# Shaping a minibinder against a DUF2384 protein

A helix-borne tryptophan marked the binding site on the target, a DUF2384 domain-containing protein from an unclassified Arthrobacter. The starting design was a 67-residue minibinder with three strands and a helix. All structures and outcomes here were computed, with each effect judged from a predicted interface rather than measured.

Target sequence: MTGRSANALLEKCGLFYDTDGLMSWLGLPYREIQERREARAILGCPTAEGDFIYPVWQFQDNGELLPGLSSILTVLSSGIDDSWTWALWLQTAVPGELNGRTVTEWLRDGGDVGPVLQLAANDAAGWAT

Starting binder: DEEEEEEYVMVEAVYKRIGGRRAILVIFFQREGGLYIVEVYFFFIDDPEEAEEKIEEAVRRYEEESR

Predicted complex (target, then binder):
Amino acid sequence: MTGRSANALLEKCGLFYDTDGLMSWLGLPYREIQERREARAILGCPTAEGDFIYPVWQFQDNGELLPGLSSILTVLSSGIDDSWTWALWLQTAVPGELNGRTVTEWLRDGGDVGPVLQLAANDAAGWAT
Amino acid sequence: DEEEEEEYVMVEAVYKRIGGRRAILVIFFQREGGLYIVEVYFFFIDDPEEAEEKIEEAVRRYEEESR
Repeated sequence: MTGRSANALLEKCGLFYDTDGLMSWLGLPYREIQERREARAILGCPTAEGDFIYPVWQFQDNGELLPGLSSILTVLSSGIDDSWTWALWLQTAVPGELNGRTVTEWLRDGGDVGPVLQLAANDAAGWAT
Repeated sequence: DEEEEEEYVMVEAVYKRIGGRRAILVIFFQREGGLYIVEVYFFFIDDPEEAEEKIEEAVRRYEEESR
């Protein structure tokens, strides 16, 4: 997680749905949420209580996932199987390549997914060592 | 029966190995209805004994920002 050693605190850190909240917002049953999480079609992070919570910031206002996010998560998973690490990676500002924006801000603003996939591949390779 | 579940802040500390380095994530969860407000502090550490120091630092920062 390059570039986040000094300050892991994200502003407001973001809101997360619990599973019932996400089900209600998307109009989907529990099984569909579970299947999407397992397929990395959405990002869900585990709690010590054994449930999952889901970052609000991964979704556009209409409920669709940010463009390219599923592909990005798949690439990150090749480096480490840890969804909290993926969440932090997505919320870390990237100087230079993303002009100081986080990956989520970049994607929400319509930025190209290609540079993000390259960053993900580079970092995942470093994590696997 | 949970008609008056109290709001609370859960804290979770998780060890990771990232790129051959040790790291600790300190995760704060504040429940608000069907949502959680989540803050995550990330620290690289050189040995396991540093973990307690980093957890204490994260708690201190979180309490200052949650005022």

That tryptophan, target Trp84, met binder Ile27, Phe29, Val38 and Val40. The binder's third strand also paired with the target backbone at Gly14 and Phe16. Each candidate was compared with the best design so far, called the template.

## 1. p.Gly34Ser + p.Ile37Asn + p.Glu39Gln

Under these substitutions, the interface was predicted to become stronger. Binder loop residue Ser34 kept glycine's backbone hydrogen bond to target Asp18 and added another through its hydroxyl, a plausible source of the gain. On the third strand, Asn37 settled against target Leu15, while Gln39 lost the packing on target Cys13, which binder Val40 picked up. This candidate became the template.

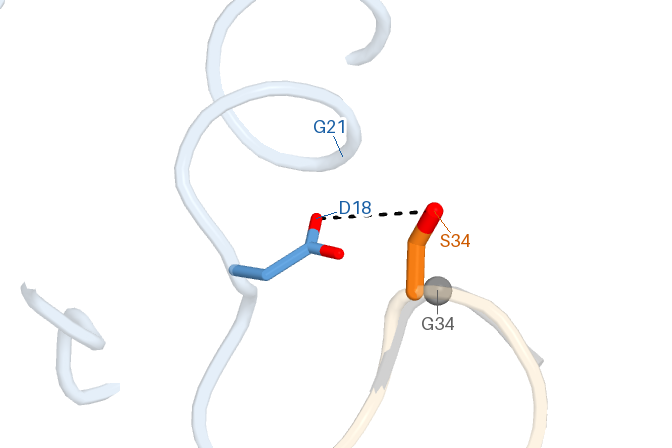
Binder p.Gly34Ser, with the old residue gray, the new orange, and target Asp18 and Gly21 blue. Dashes in these pictures mark polar contacts in a single prediction; the discussion ignores those that don't recur across predictions.

## 2. p.Glu32Arg + p.Val40Ile

With this pair applied, predicted binding was enhanced. Binder Ile40 lay against target Cys13, Trp84 and Leu88, as valine had, though a backbone bond to target Glu11 disappeared. Its extra carbon may have filled this hydrophobic patch better. Position 32 made no lasting contact either way. Both substitutions were carried forward.

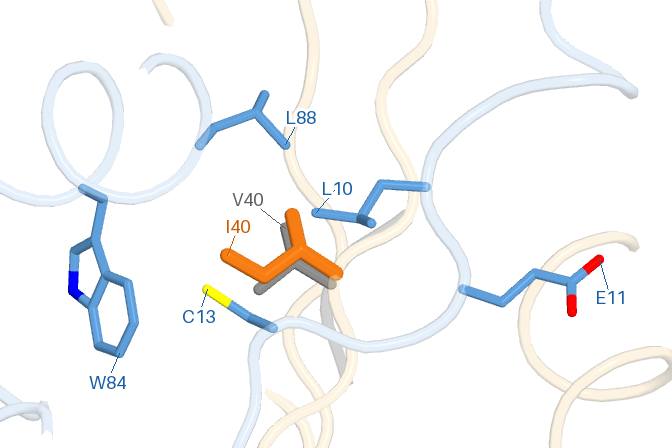
Binder p.Val40Ile beside target Cys13, Trp84 and Leu88.

## 3. p.Glu12Lys + p.Tyr36Gln + p.Glu65Met

In this variant, modelled binding was far weaker than in the template. Binder Tyr36 had paired with the backbone of target Phe16 and rested on Ile53, while binder Glu12 had hydrogen-bonded to target Ala48. Losing either side chain may have outweighed any relief of repulsion between binder Glu65 and target Glu11. The candidate could not be placed reliably and was dropped.

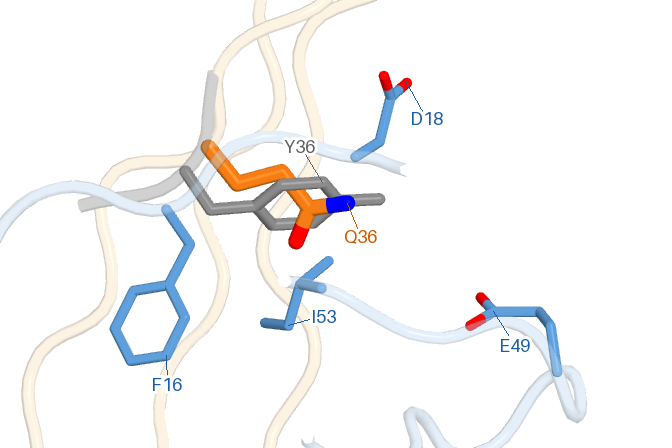
Binder p.Tyr36Gln near target Phe16, Glu49 and Ile53.

## 4. p.Glu12Leu + p.Val38Ile

With these in place, the binder was expected to bind about as well as before. Binder Ile38 preserved valine's strand pairing and packing and also reached target Ile53. On the first strand, Leu12 gave up the hydrogen bond to target Ala48. Gain and loss may have cancelled, and the template stayed.

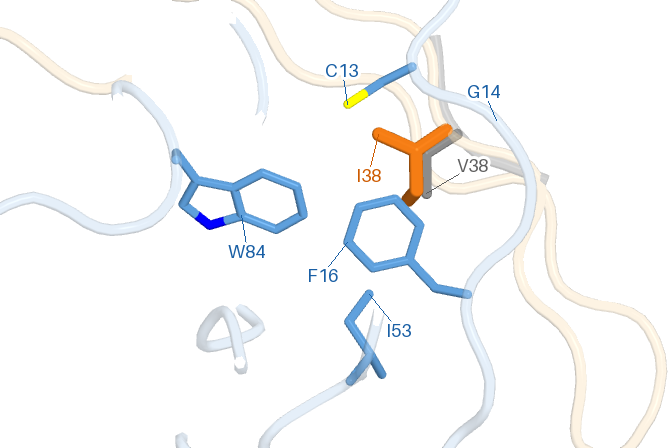
Binder p.Val38Ile among target Cys13, Phe16, Ile53 and Trp84.

## 5. p.Ser34Tyr + p.Phe43Asn

Against the template, this pair was predicted to make a much poorer binder. Tyrosine may have been unable to reproduce serine's bond to target Asp18. Binder Phe43 had only grazed target Asn7 and Leu9, but asparagine generally suits strands poorly. No dependable arrangement emerged to separate these explanations, and neither substitution was kept.

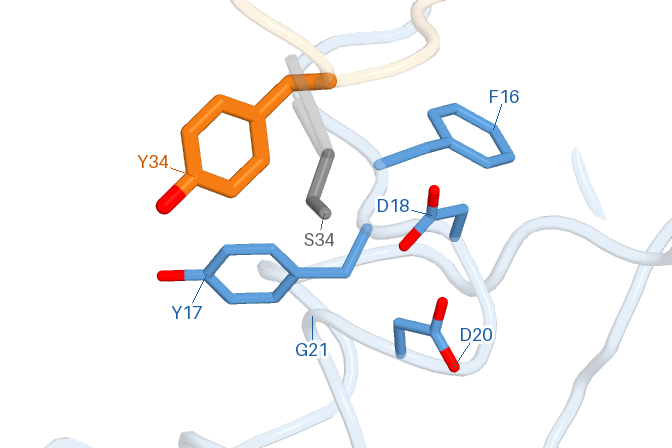
Binder p.Ser34Tyr, overlaid on the template's pose, near target Asp18 and Gly21.

## 6. p.Phe29Trp + p.Ile40Thr + p.Tyr41Arg

Under these substitutions, the computed interface became far weaker. Binder positions 29 and 40 both lost contact with target Trp84, and the smaller, polar Thr40 also let go of target Cys13. Position 41 remained marginal. Uncovering the tryptophan seemed the likeliest cause, and the template stood.

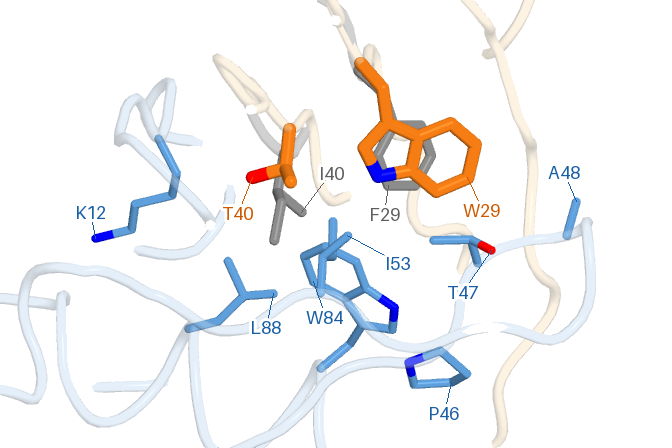
Binder p.Ile40Thr + p.Phe29Trp with target Thr47, Ile53, Trp84 and Leu88.

## 7. p.Ser34Tyr + p.Asn37Tyr + p.Val38Met

With these applied, predicted binding was sharply reduced. Binder Val38 had fitted against target Cys13, Phe16 and Trp84, and binder Asn37 against target Leu15. Longer side chains might have disturbed this paired strand, although Tyr34, shared with candidate 5, was equally suspect. The binder's placement was uncertain, and the candidate was discarded.

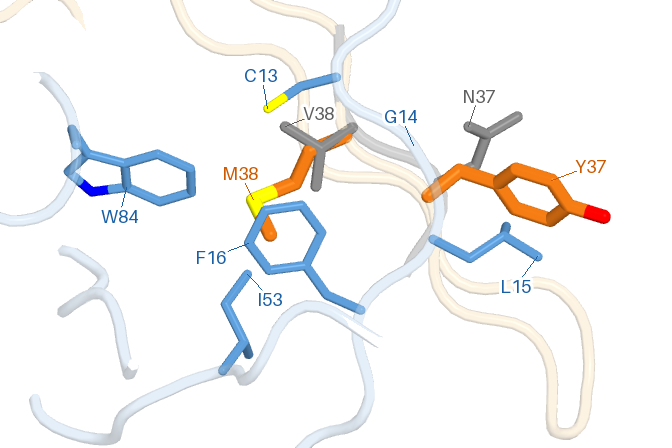
Binder p.Val38Met + p.Asn37Tyr, overlaid on the template's pose, near target Leu15, Phe16 and Trp84.

## 8. p.Tyr8Asn + p.Phe42Leu + p.Glu57Ile

In this variant, modelled binding was about as strong as in the template. Binder Leu42 kept phenylalanine's contact with target Leu88 and added packing and a backbone bond with target Leu9. Position 8 lost a faint contact with target Glu49, and helix position 57 stayed uninvolved. The contacts did not explain the lack of gain, and the template was retained.

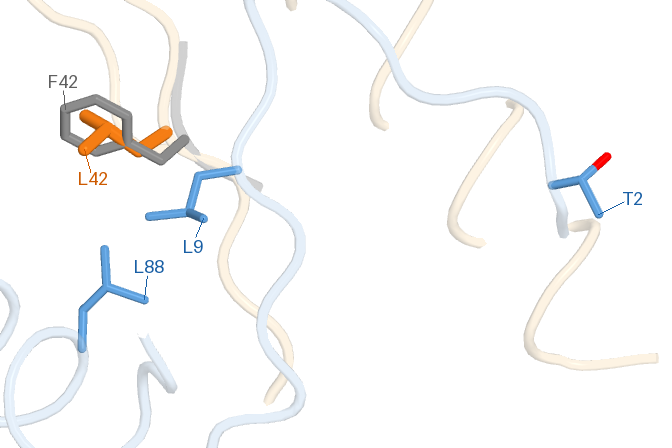
Binder p.Phe42Leu beside target Leu9 and Leu88.

## 9. p.Glu12Leu + p.Leu35Ile + p.Phe44Arg

With these in place, expected binding stayed much the same. Binder Leu12 touched target Ala48 without glutamate's hydrogen bond, while binder Ile35 kept target Tyr17 and added Leu15, perhaps an even trade. Position 44 had no stable partner before or after. Nothing was carried forward.

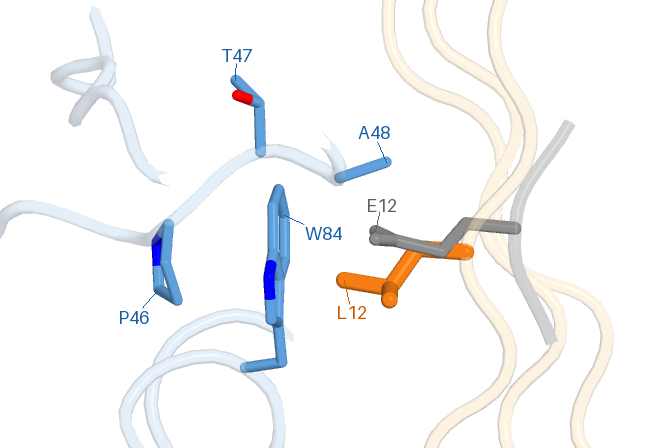
Binder p.Glu12Leu near target Thr47 and Ala48.

## 10. p.Val14Ile + p.Leu35Glu + p.Glu63Val

Against the template, this set was predicted to make a better binder. On the first strand, Ile14 reached target Trp84, which the shorter valine had not, plausibly burying more of the ring. Binder Glu35 lay along target Leu15 as well as Tyr17, while binder Asn37 lost its contact with that leucine. Helix position 63 remained outside the interface. This became the template.

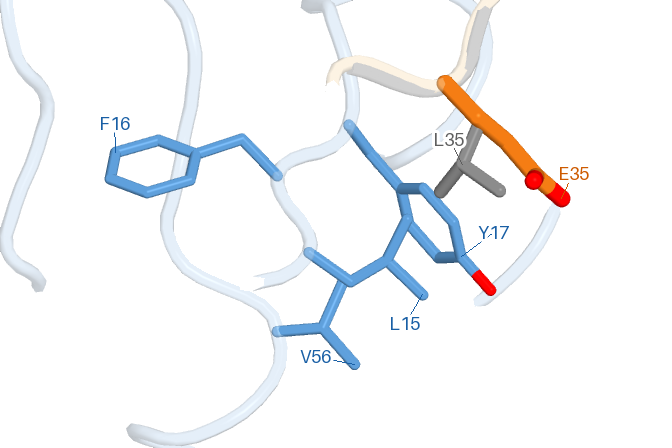
Binder p.Leu35Glu beside target Leu15 and Tyr17.

## 11. p.Tyr36Ala + p.Val38Met + p.Gln39Trp

Under these substitutions, the interface was predicted to weaken greatly. All three lay on the binder's pairing strand. Ala36 removed the ring that had covered target Ile53, Met38 replaced a compact side chain against target Phe16 and Trp84, and Trp39 added bulk near target Lys12. Without a trustworthy complex, the cause remained unresolved. The template stayed.

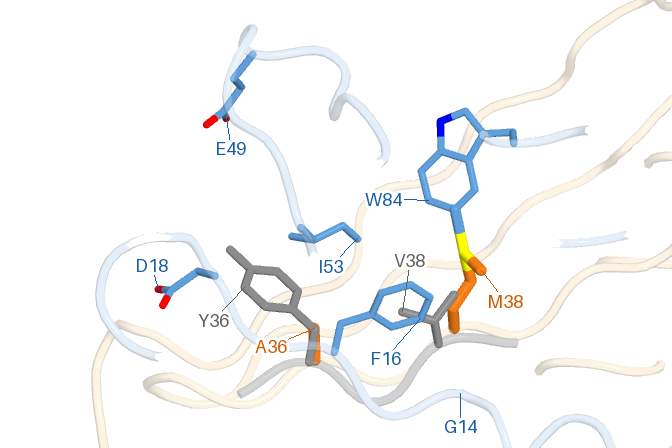
Binder p.Val38Met + p.Tyr36Ala with target Phe16, Ile53 and Trp84.

## 12. p.Arg17Met + p.Gly19Thr + p.Tyr36Asp

With these applied, computed binding fell steeply. Aspartate put a charge where binder Tyr36 had met hydrophobic target Ile53. Threonine may also have strained the loop where binder Gly19 bonded to the backbone of target Trp127. Binder Arg17 had merely brushed target Ile80. The candidate found no convincing placement and was dropped.

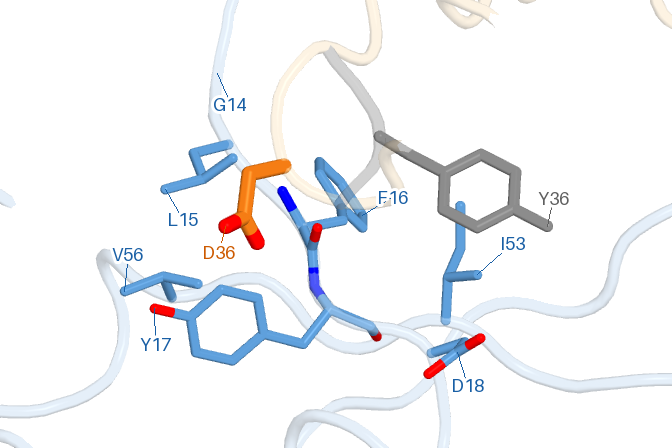
Binder p.Tyr36Asp, overlaid on the template's pose, near target Phe16, Asp18 and Ile53.

## 13. p.Arg17Ile + p.Gly20Thr + p.Phe43Asn

In this variant, predicted binding was far weaker than in the template. Binder Phe43 by then rested on target Asn7 and Leu9, whereas binder Arg17 and Gly20 made only glancing contacts. Asn43, shared with candidate 5, was a reasonable suspect, as was losing a flexible loop glycine. The new contacts were too uncertain to read, and the template stood.

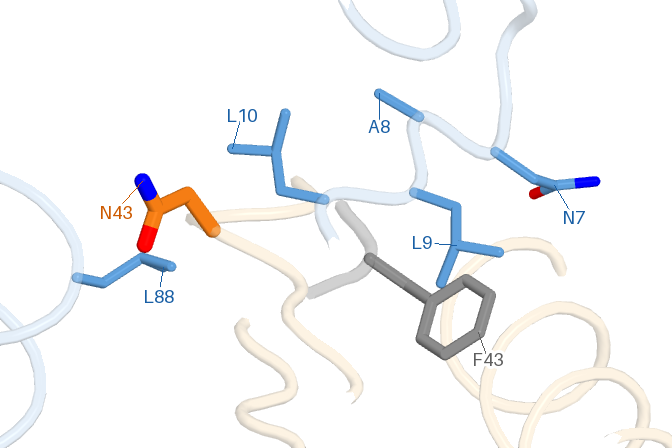
Binder p.Phe43Asn, overlaid on the template's pose, near target Asn7 and Leu9.

## 14. p.Tyr41Arg + p.Arg61Lys

With this pair in place, the binder was expected to bind about equally well. Binder Arg41 only skimmed target Glu11, where tyrosine had packed, and helix residue Lys61 lost a slight contact with target Leu9. Those contacts apparently mattered little, suggesting that Arg41 had not been candidate 6's main problem. Neither substitution was adopted.

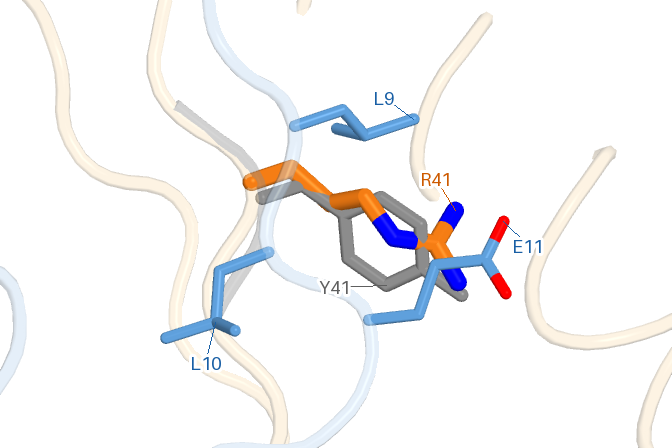
Binder p.Tyr41Arg beside target Leu10 and Glu11.

## 15. p.Ile18Met + p.Ser34His + p.Phe43His

Against the template, these were predicted to yield a better binder. Binder His34 kept both kinds of hydrogen bond to target Asp18 and added packing against Asp18 and Gly21, so a polar ring could fit here. Binder Met18 held target Trp127 and also reached target Met1. His43 lost phenylalanine's packing, but binder Arg61 gained a bond to the backbone of target Ala8 and contact with Leu10. The gain may have been shared, and all three were kept.

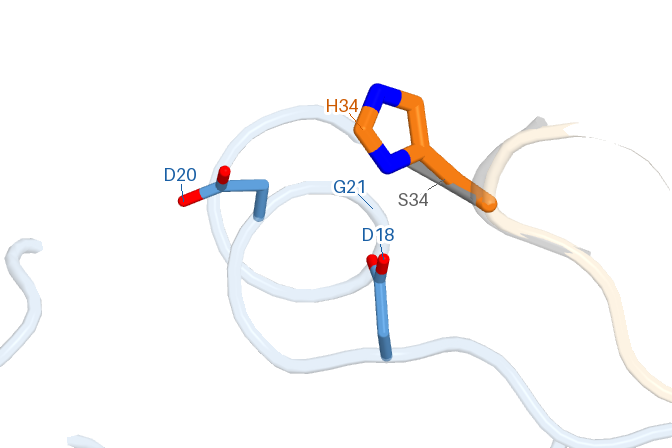
Binder p.Ser34His beside target Asp18, Asp20 and Gly21.

## 16. p.Met18Leu + p.Glu35Leu + p.Arg61Leu

Under these substitutions, the modelled interface became much weaker. Leucine could not supply binder Arg61's hydrogen bond to target Ala8, and might not span target Met1 and Trp127 as binder Met18 had. Leu35 had served in earlier templates, making it a less likely cause. No reliable complex resulted, and the candidate was set aside.

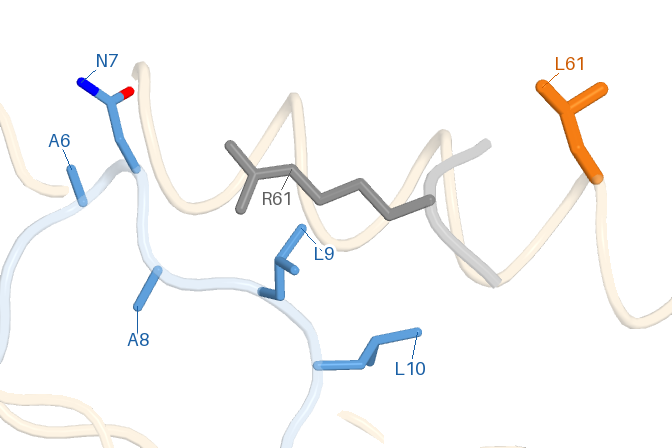
Binder p.Arg61Leu, overlaid on the template's pose, near target Ala8 and Leu10.

## What the target wanted

Candidate 15 was the best overall, incorporating candidates 1, 2 and 10. Its interface was confidently modelled, and its predicted binding far exceeded that of the start.

Final binder: DEEEEEEYVMVEAIYKRMGGRRAILVIFFQRRGHEYNVQIYFHFIDDPEEAEEKIEEAVRRYVEESR

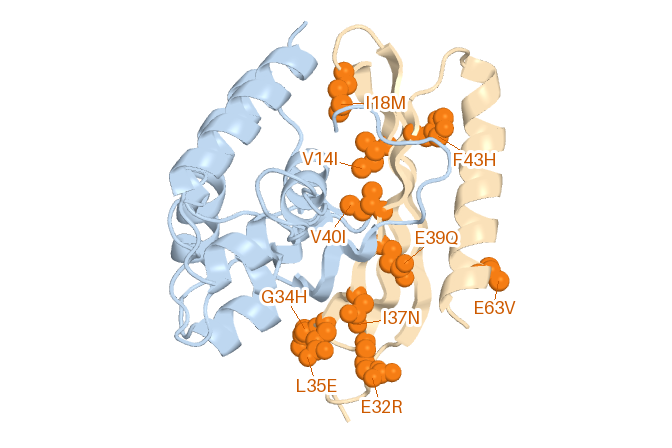
The final complex, with the target pale blue, the binder pale orange, and side chains differing from the start as orange spheres.

The predictions favored hydrophobic cover for target Trp84, supplied by binder Ile14, Leu25, Ile27, Phe29, Val38 and Ile40. They also favored a third strand paired with the target backbone, carrying tyrosine at 36 against target Ile53 and nonpolar, beta-branched residues at 38 and 40. Around this core, the preferred design offered target Asp18 a hydrogen-bonding histidine at 34, met target Trp127 with Met18 and Gly19, and reached target Ala8 with Arg61.

Binder positions 8, 41, 42 and 44 tolerated the substitutions tried. The predictions disfavored candidates that uncovered target Trp84, replaced binder Tyr36 or the glycines at 19 and 20, or introduced Tyr34, Met38, Asn43, or Leu18 with Leu61. Because substitutions always came in groups, each of these preferences remained an inference.